A phenylalanine sits on a strand of bacterial ribosome-binding factor A, our target, and the 86-residue minibinder we start from gathers several greasy side chains around it.

Here is the target: MSKRSEKIAETIHETVSSLLSRGLNDPRIGFVTIIAVELNEDLTLAKIFYTVIGDDNVKKNTDAGLNSAKGHIRKELGRVLTMRHIPEILFKFDKSQEYGNRIDSILREIGTVRDGDDTENNH

And here is the starting binder: SKEEEKLFEFLKKLFKAAKEKKRILTVYVNQEDKKGEQVPFSLLVEKNSKEKLKKRAEKFIKENDTEEFKEIVTIVKIILKAVEEL

A model of the two together, with the target as the first chain:
């Protein structure tokens, strides 16, 4: 990735983070970590890699909420980037993170499900 | 709790990896208030100093120290512990 594309990717990441803090107001978006943004060489597509702390329903809802926010994100990027054409946004769940299978018990303890099945939650 | 310790260890690993690779990492969580409005919290790790991250988490905890927001405050306290390990 070139230095220009790295700078743009950093700006995209910061914009997404700022919007999550103050502007999206979408209850479908759960406990999310944005791990990386990768911009292709011709600057037309930004892949935003994320993980979700939650079960499959939380993952599905978060994916829907993030994808519905693409237009809002691109609009804000138009305000902050000096590019003629703003990249398309693609949210990619990071399958390289194995933590997703281990966090179901965390959701049960935080109060989403109370039925006890606690035998498989250690490393 | 055991589940809280697992979340703490996971966040610690993510924060350490982000710092080692010098890559920005966003952590985001929210809770809905009684009126249906979202109460969000997020941090931008590696872009901000440890002190700034701590202050932001501590401020959120103090400002939302009510029974209504106990769940998100518990999560933010775990995030703060992970920040303190940076």
């Amino acid at each position: 990735m070139s230095k220009r594309s790295e700078k743009i990717a950093e700006t995209i990441h910061e914009t997404v983070s700022s919007l999550l803090s103050r502007g999206l107001n979408d209850p479908r978006i759960g406990f999310v970590t944005i791990i990386a943004v990768e911009l292709n060489e011709d600057l037309t597509l930004a892949k935003i890699f994320y993980t979700v702390i939650g079960d499959d329903n939380v993952k599905k809802n978060t994916d829907a909420g993030l994808n519905s926010a693409k237009g809002h994100i691109r609009k804000e990027l138009g305000r902050v980037l000096t590019m003629r054409h703003i990249p398309e946004i693609l949210f990619k769940f990071d399958k390289s993170q194995e933590y997703g299978n281990r966090i179901d018990s965390i959701l049960r303890e935080i109060g989403t499900v109370r039925d006890g099945d606690d035998t498989e939650n250690n490393h | 709790s055991k589940e809280e310790e697992k979340l703490f260890e996971f966040l610690k690993k993510l924060f350490k990896a982000a710092k080692e690779k010098k890559r920005i990492l966003t952590v985001y969580v929210n809770q809905e208030d009684k009126k249906g409005e979202q109460v969000p919290f997020s941090l931008l790790v590696e872009k901000n100093s440890k002190e700034k991250l701590k202050k932001r988490a501590e401020k959120f905890i103090k400002e939302n120290d009510t029974e209504e927001f106990k769940e998100i405050v518990t999560i933010v306290k775990i995030i703060l512990k992970a920040v303190e390990e940076l």

Every structure and every change in binding you will hear about is computed from a modelled interface, with nothing measured. Edits are always to the binder, and the residues it touches are the target's.

## Design 1: Y28→F + N30→F

On the binder's first strand, Y28 rests against target L20, I29 and V32, pairing backbones with V32, while N30 grazes D26, I29 and G30. So here's the deal with this variant: it is predicted to bind far worse. No reliable pose emerges. The lost hydroxyl or the added bulk could be responsible.

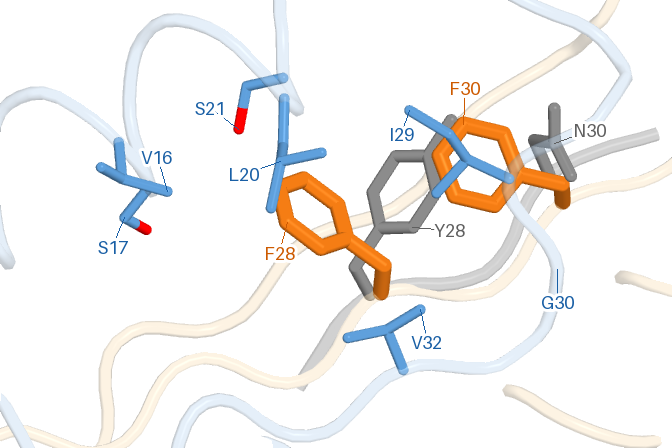
Y28→F + N30→F near target L20, I29, G30 and V32, with old side chains gray, new ones orange and target residues blue. These views use one predicted model apiece and draw its polar contacts as dashes; the description keeps to bonds found in a majority of the models.

## Design 2: Y28→N

Now we change that tyrosine alone. With Y28→N in place, the binder is predicted to fall far short of the starting design. It has no convincing pose, perhaps because a small amide cannot cover the greasy patch at target L20 and V32.

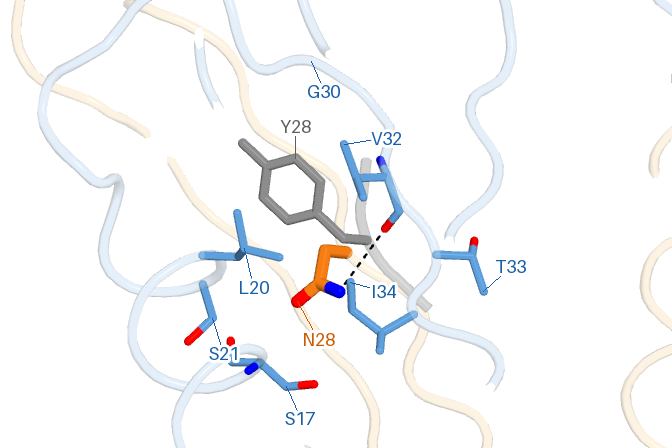
Y28→N beside target L20, V32 and I34.

## Design 3: L25→D

On the same binder strand, L25 lies against target T33 and I35. Once we consider L25→D, binding is expected to drop sharply. The complex becomes uncertain. Burying a charge against isoleucine is probably costly, and aspartate is also a poor strand former.

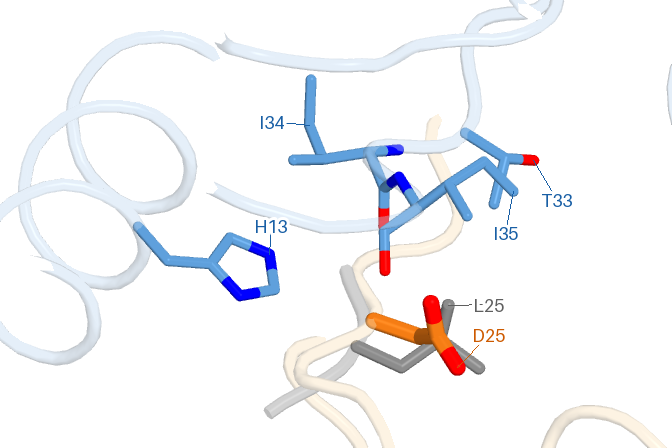
L25→D beside target T33 and I35.

## Design 4: R56→N

R56, in the binder's second helix, only brushes target S21. According to the model, R56→N greatly decreases binding. Asparagine makes no lasting contact, and binder L14 loses target T33. Such small changes hardly explain the drop.

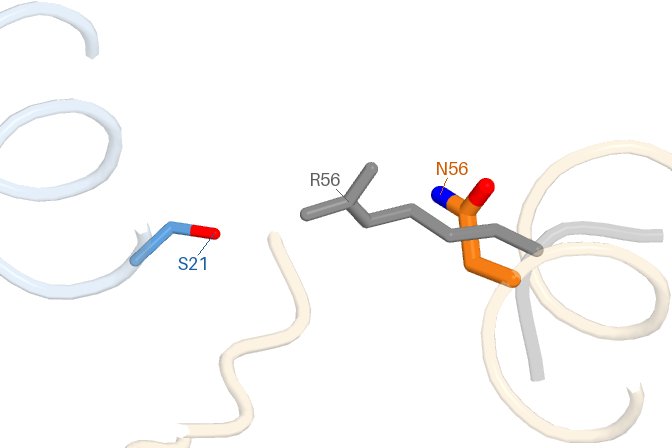
R56→N near target S21.

## Design 5: K52→E

K52, in the same helix, has no regular partner on the target. With K52→E, the predicted association improves, and this becomes the best design so far. The glutamate has no partner either. Elsewhere, binder L7, F10 and L44 gain packing on target Y99, Q97 and S17 respectively, while binder K47 loses its salt bridge to E10. The benefit is presumably indirect.

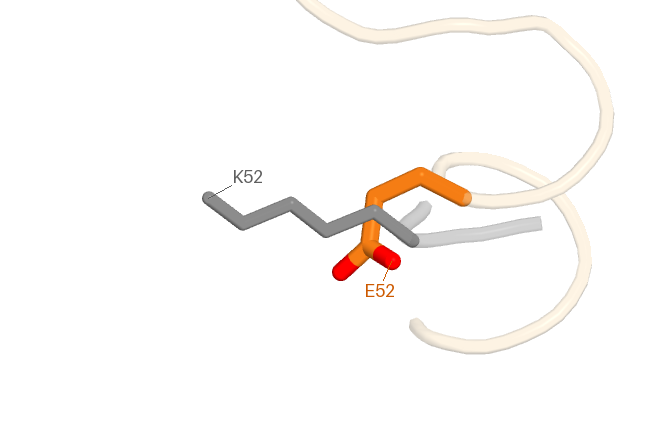
K52→E, with no target residue close enough to draw.

## Design 6: I75→Q

From the binder's third helix, I75 meets that target phenylalanine, F31, along with I103 and L107. Here's the deal with I75→Q: it is predicted to bind worse than the best design so far. Glutamine keeps only F31, the pose moves, and binder L7 and F10 let go of Y99. A polar group likely fits this oily cluster poorly.

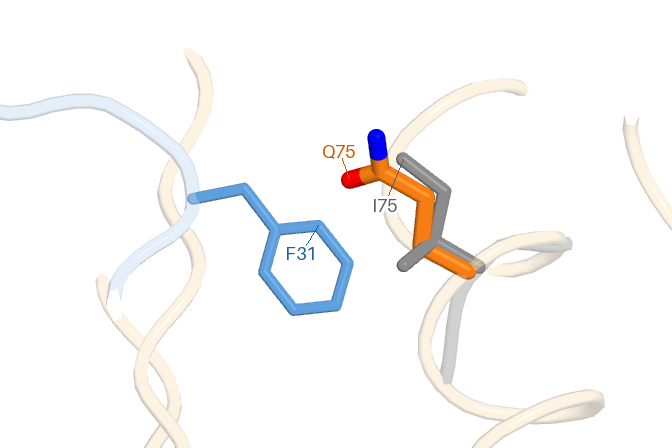
I75→Q beside target F31, with the old binder laid onto the new pose.

## Design 7: L44→N

L44, on the binder's second strand, leans on target S17. With L44→N in place, the binder is expected to badly underperform the best design so far. No dependable pose remains. Leucine may be supporting the binder's own fold as well as covering the target helix.

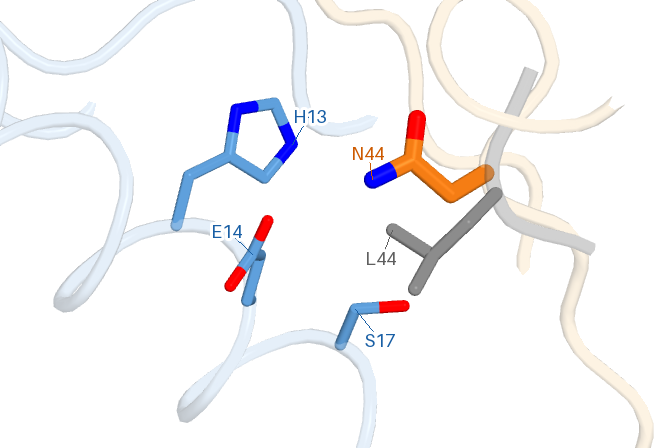
L44→N near target H13, E14 and S17.

## Design 8: E4→L + F10→Y

In the binder's first helix, E4 has no lasting contact, while F10 touches target I53, Q97, E98 and Y99. With both edited, binding is expected to stay about level, so neither is kept. Leucine skims I106 and I110, and tyrosine holds just I53 and Y99. Retaining a ring may be enough here.

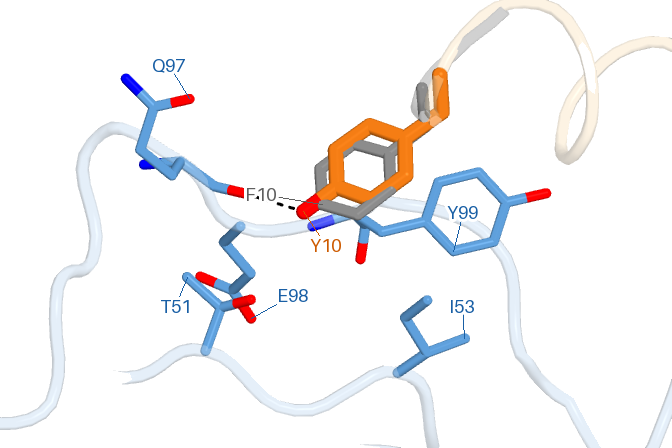
F10→Y among target I53, Q97, E98 and Y99.

## Design 9: Y28→N

We revisit this edit with K52→E present, where binder Y28 touches target L20 and I29 and pairs with V32. According to the model, it decreases binding severely. Again the pose is unresolved, which suggests that the strand needs the tyrosine's packing in either background.

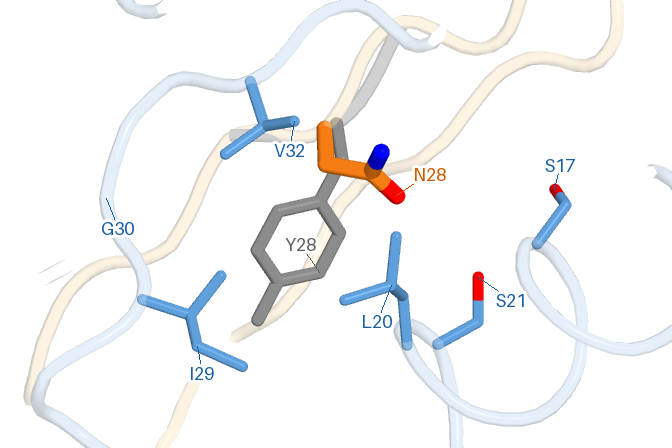
Y28→N near target L20, I29 and V32, laid onto the earlier pose.

## Design 10: E3→D + I24→F

Binder E3 touches target I106, and I24, in a binder loop, lies across E10, H13 and E14. With this pair, the predicted association deteriorates badly. Phenylalanine keeps the same neighbours, but the shorter aspartate loses I106, and binder L7 parts from Y99. The first helix may have loosened, though we cannot separate the edits.

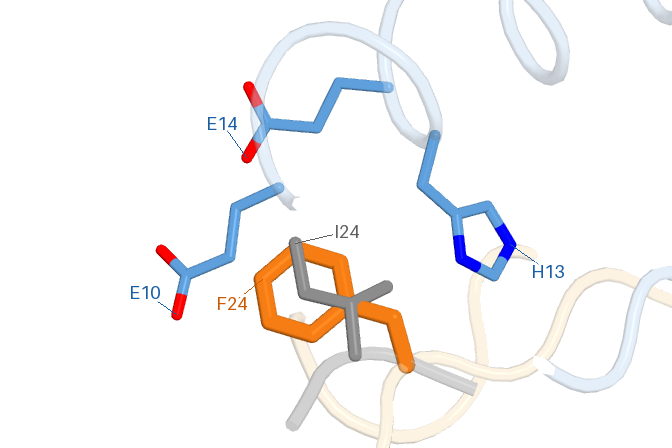
I24→F against target E10, H13 and E14.

## Design 11: E32→F + T74→V

Binder E32, on the first strand, grazes target P27, and T74, in the third helix, touches I110. The deal with this variant is that it is predicted to bind about the same, and we leave it behind. Phenylalanine spreads over N25, D26 and P27, and valine keeps I110. Binder Q38 comes off P27, so the ring may largely replace existing packing.

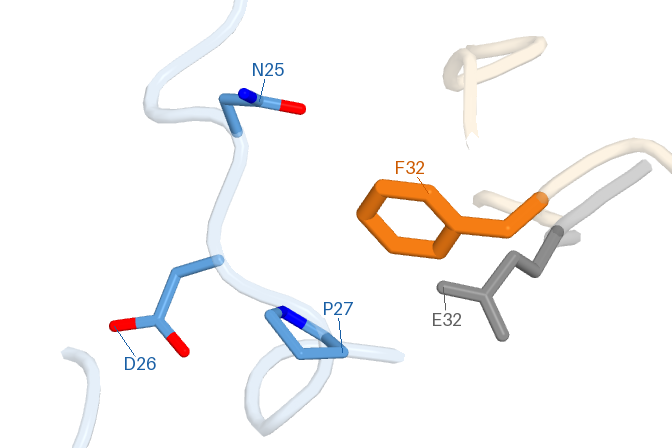
E32→F beside target N25, D26 and P27.

## Design 12: E3→K

Next we reverse the charge of binder E3, the neighbour of target I106. With E3→K in place, the binder is predicted to trail the best design so far by a wide margin. Lysine reaches V113, the pose shifts, and binder L7 trades I53 and Y99 for I110. Glutamate may help seat this helix, with length perhaps mattering as well as charge, given the aspartate variant.

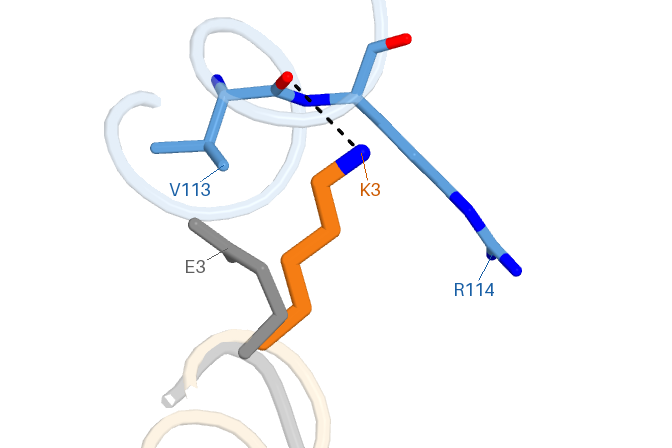
E3→K near target V113 and R114, with the old binder laid onto the new pose.

## Design 13: A17→S + L43→I

Neither A17, in the binder's first helix, nor L43, on its second strand, regularly touches the target. Once we consider this pair, binding is expected to increase, and both edits join K52→E in the best design so far. The new residues also stay off the target, but binder N30 gains a backbone hydrogen bond with G30. Isoleucine favors strands and might steady the sheet, although either edit could be responsible.

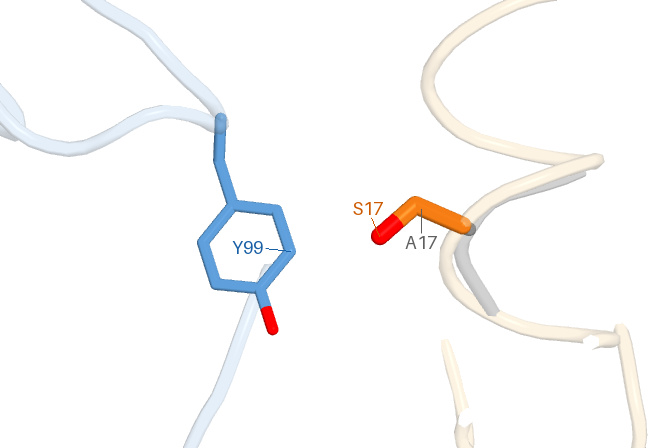
A17→S with target Y99 nearby, the old binder laid onto the new pose.

## Design 14: L7→M

L7, in the binder's first helix, sits against target F31 and I53. According to the model, L7→M increases binding, so we carry it forward too. Methionine keeps only F31, while binder K6 gains packing on Y99 and Y28 on V32. A flexible, unbranched chain may let its neighbours settle more comfortably.

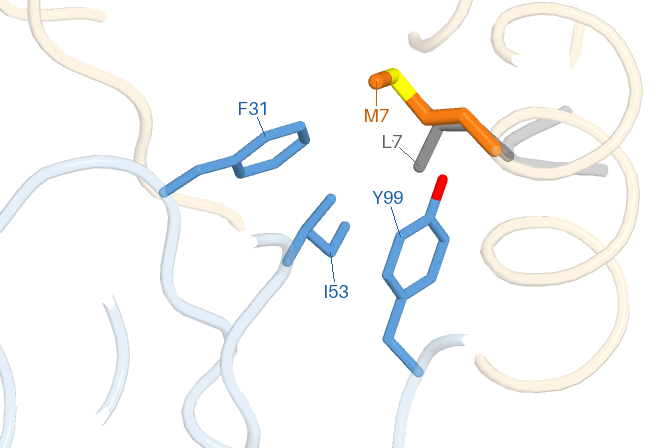
L7→M among target F31, I53 and Y99.

## Design 15: L14→Y + I24→Q

Binder L14, in the first helix, touches target T33 and Q97, and I24 covers E10, H13 and E14. With these edits, the association seems to deteriorate sharply in the model. Tyrosine reaches I35, T51 and Q97, and glutamine hydrogen bonds to E14, but binder K6, F10 and R23 lose Y99, E98 and A36 respectively. The larger ring may crowd the interface, or the loop may need isoleucine's shape.

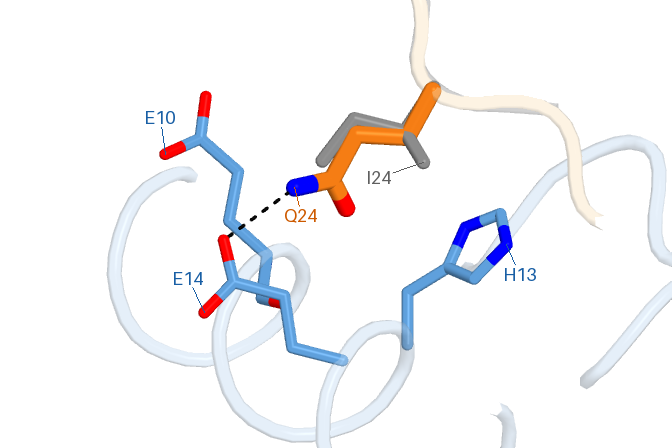
I24→Q against target E10, H13 and E14.

## Design 16: Q38→N

Q38, on the binder's second strand, rests on target N25 and P27. Here's the deal with Q38→N: predicted binding is about the same, and glutamine stays. The shorter amide hydrogen bonds to the backbone of N25, plausibly offsetting the lost packing.

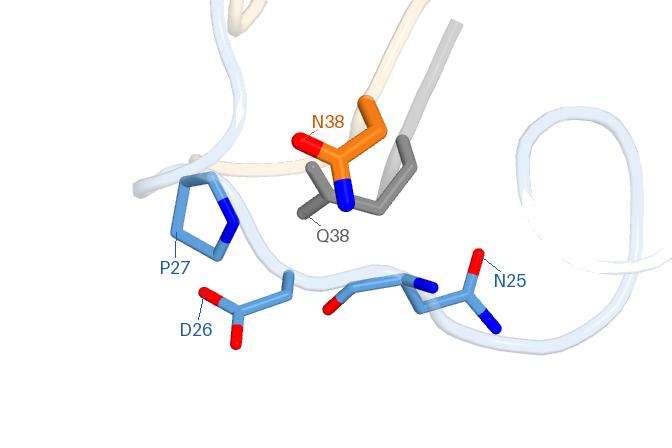
Q38→N beside target N25, D26 and P27.

## What this target wants

The best overall is design 14, carrying L7→M + A17→S + L43→I + K52→E. It is predicted to bind far better than the start, with a confidently modelled interface.

Here is its sequence: SKEEEKMFEFLKKLFKSAKEKKRILTVYVNQEDKKGEQVPFSILVEKNSKEELKKRAEKFIKENDTEEFKEIVTIVKIILKAVEEL

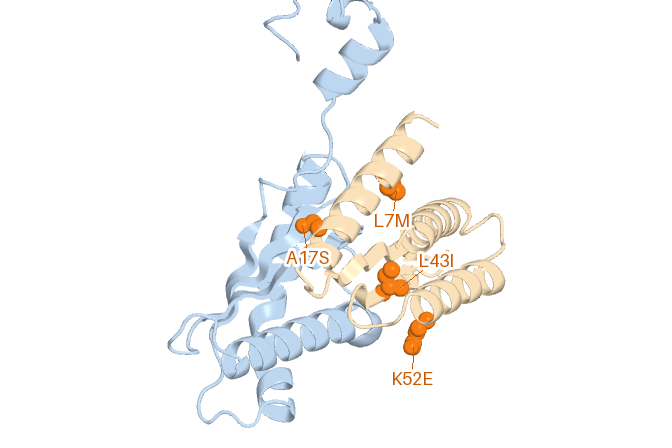
The final complex, with the target pale blue, the binder pale orange and side chains that differ from the start as orange spheres.

The predictions favor a binder strand running along the target's, with binder T26, Y28 and N30 pairing backbones with target I34, V32 and G30. They favor leucine at binder position 25 against I35, and tyrosine at 28 over L20 and I29. Target F31 suits greasy partners, here M7, V29 and I75, while binder position 10 suits a ring near I53 and Y99. Along the target helix, the modelled interface uses binder I24 over H13, L44 on S17, and K47 in salt bridges with E10 and E14.

The predictions argue against polar replacements at binder positions 25, 28, 44 and 75, and for leaving E3 and R56 alone. Extra contacts need not help, and positions away from the interface deserve attention, since most of the edits we keep make no steady contact with the target.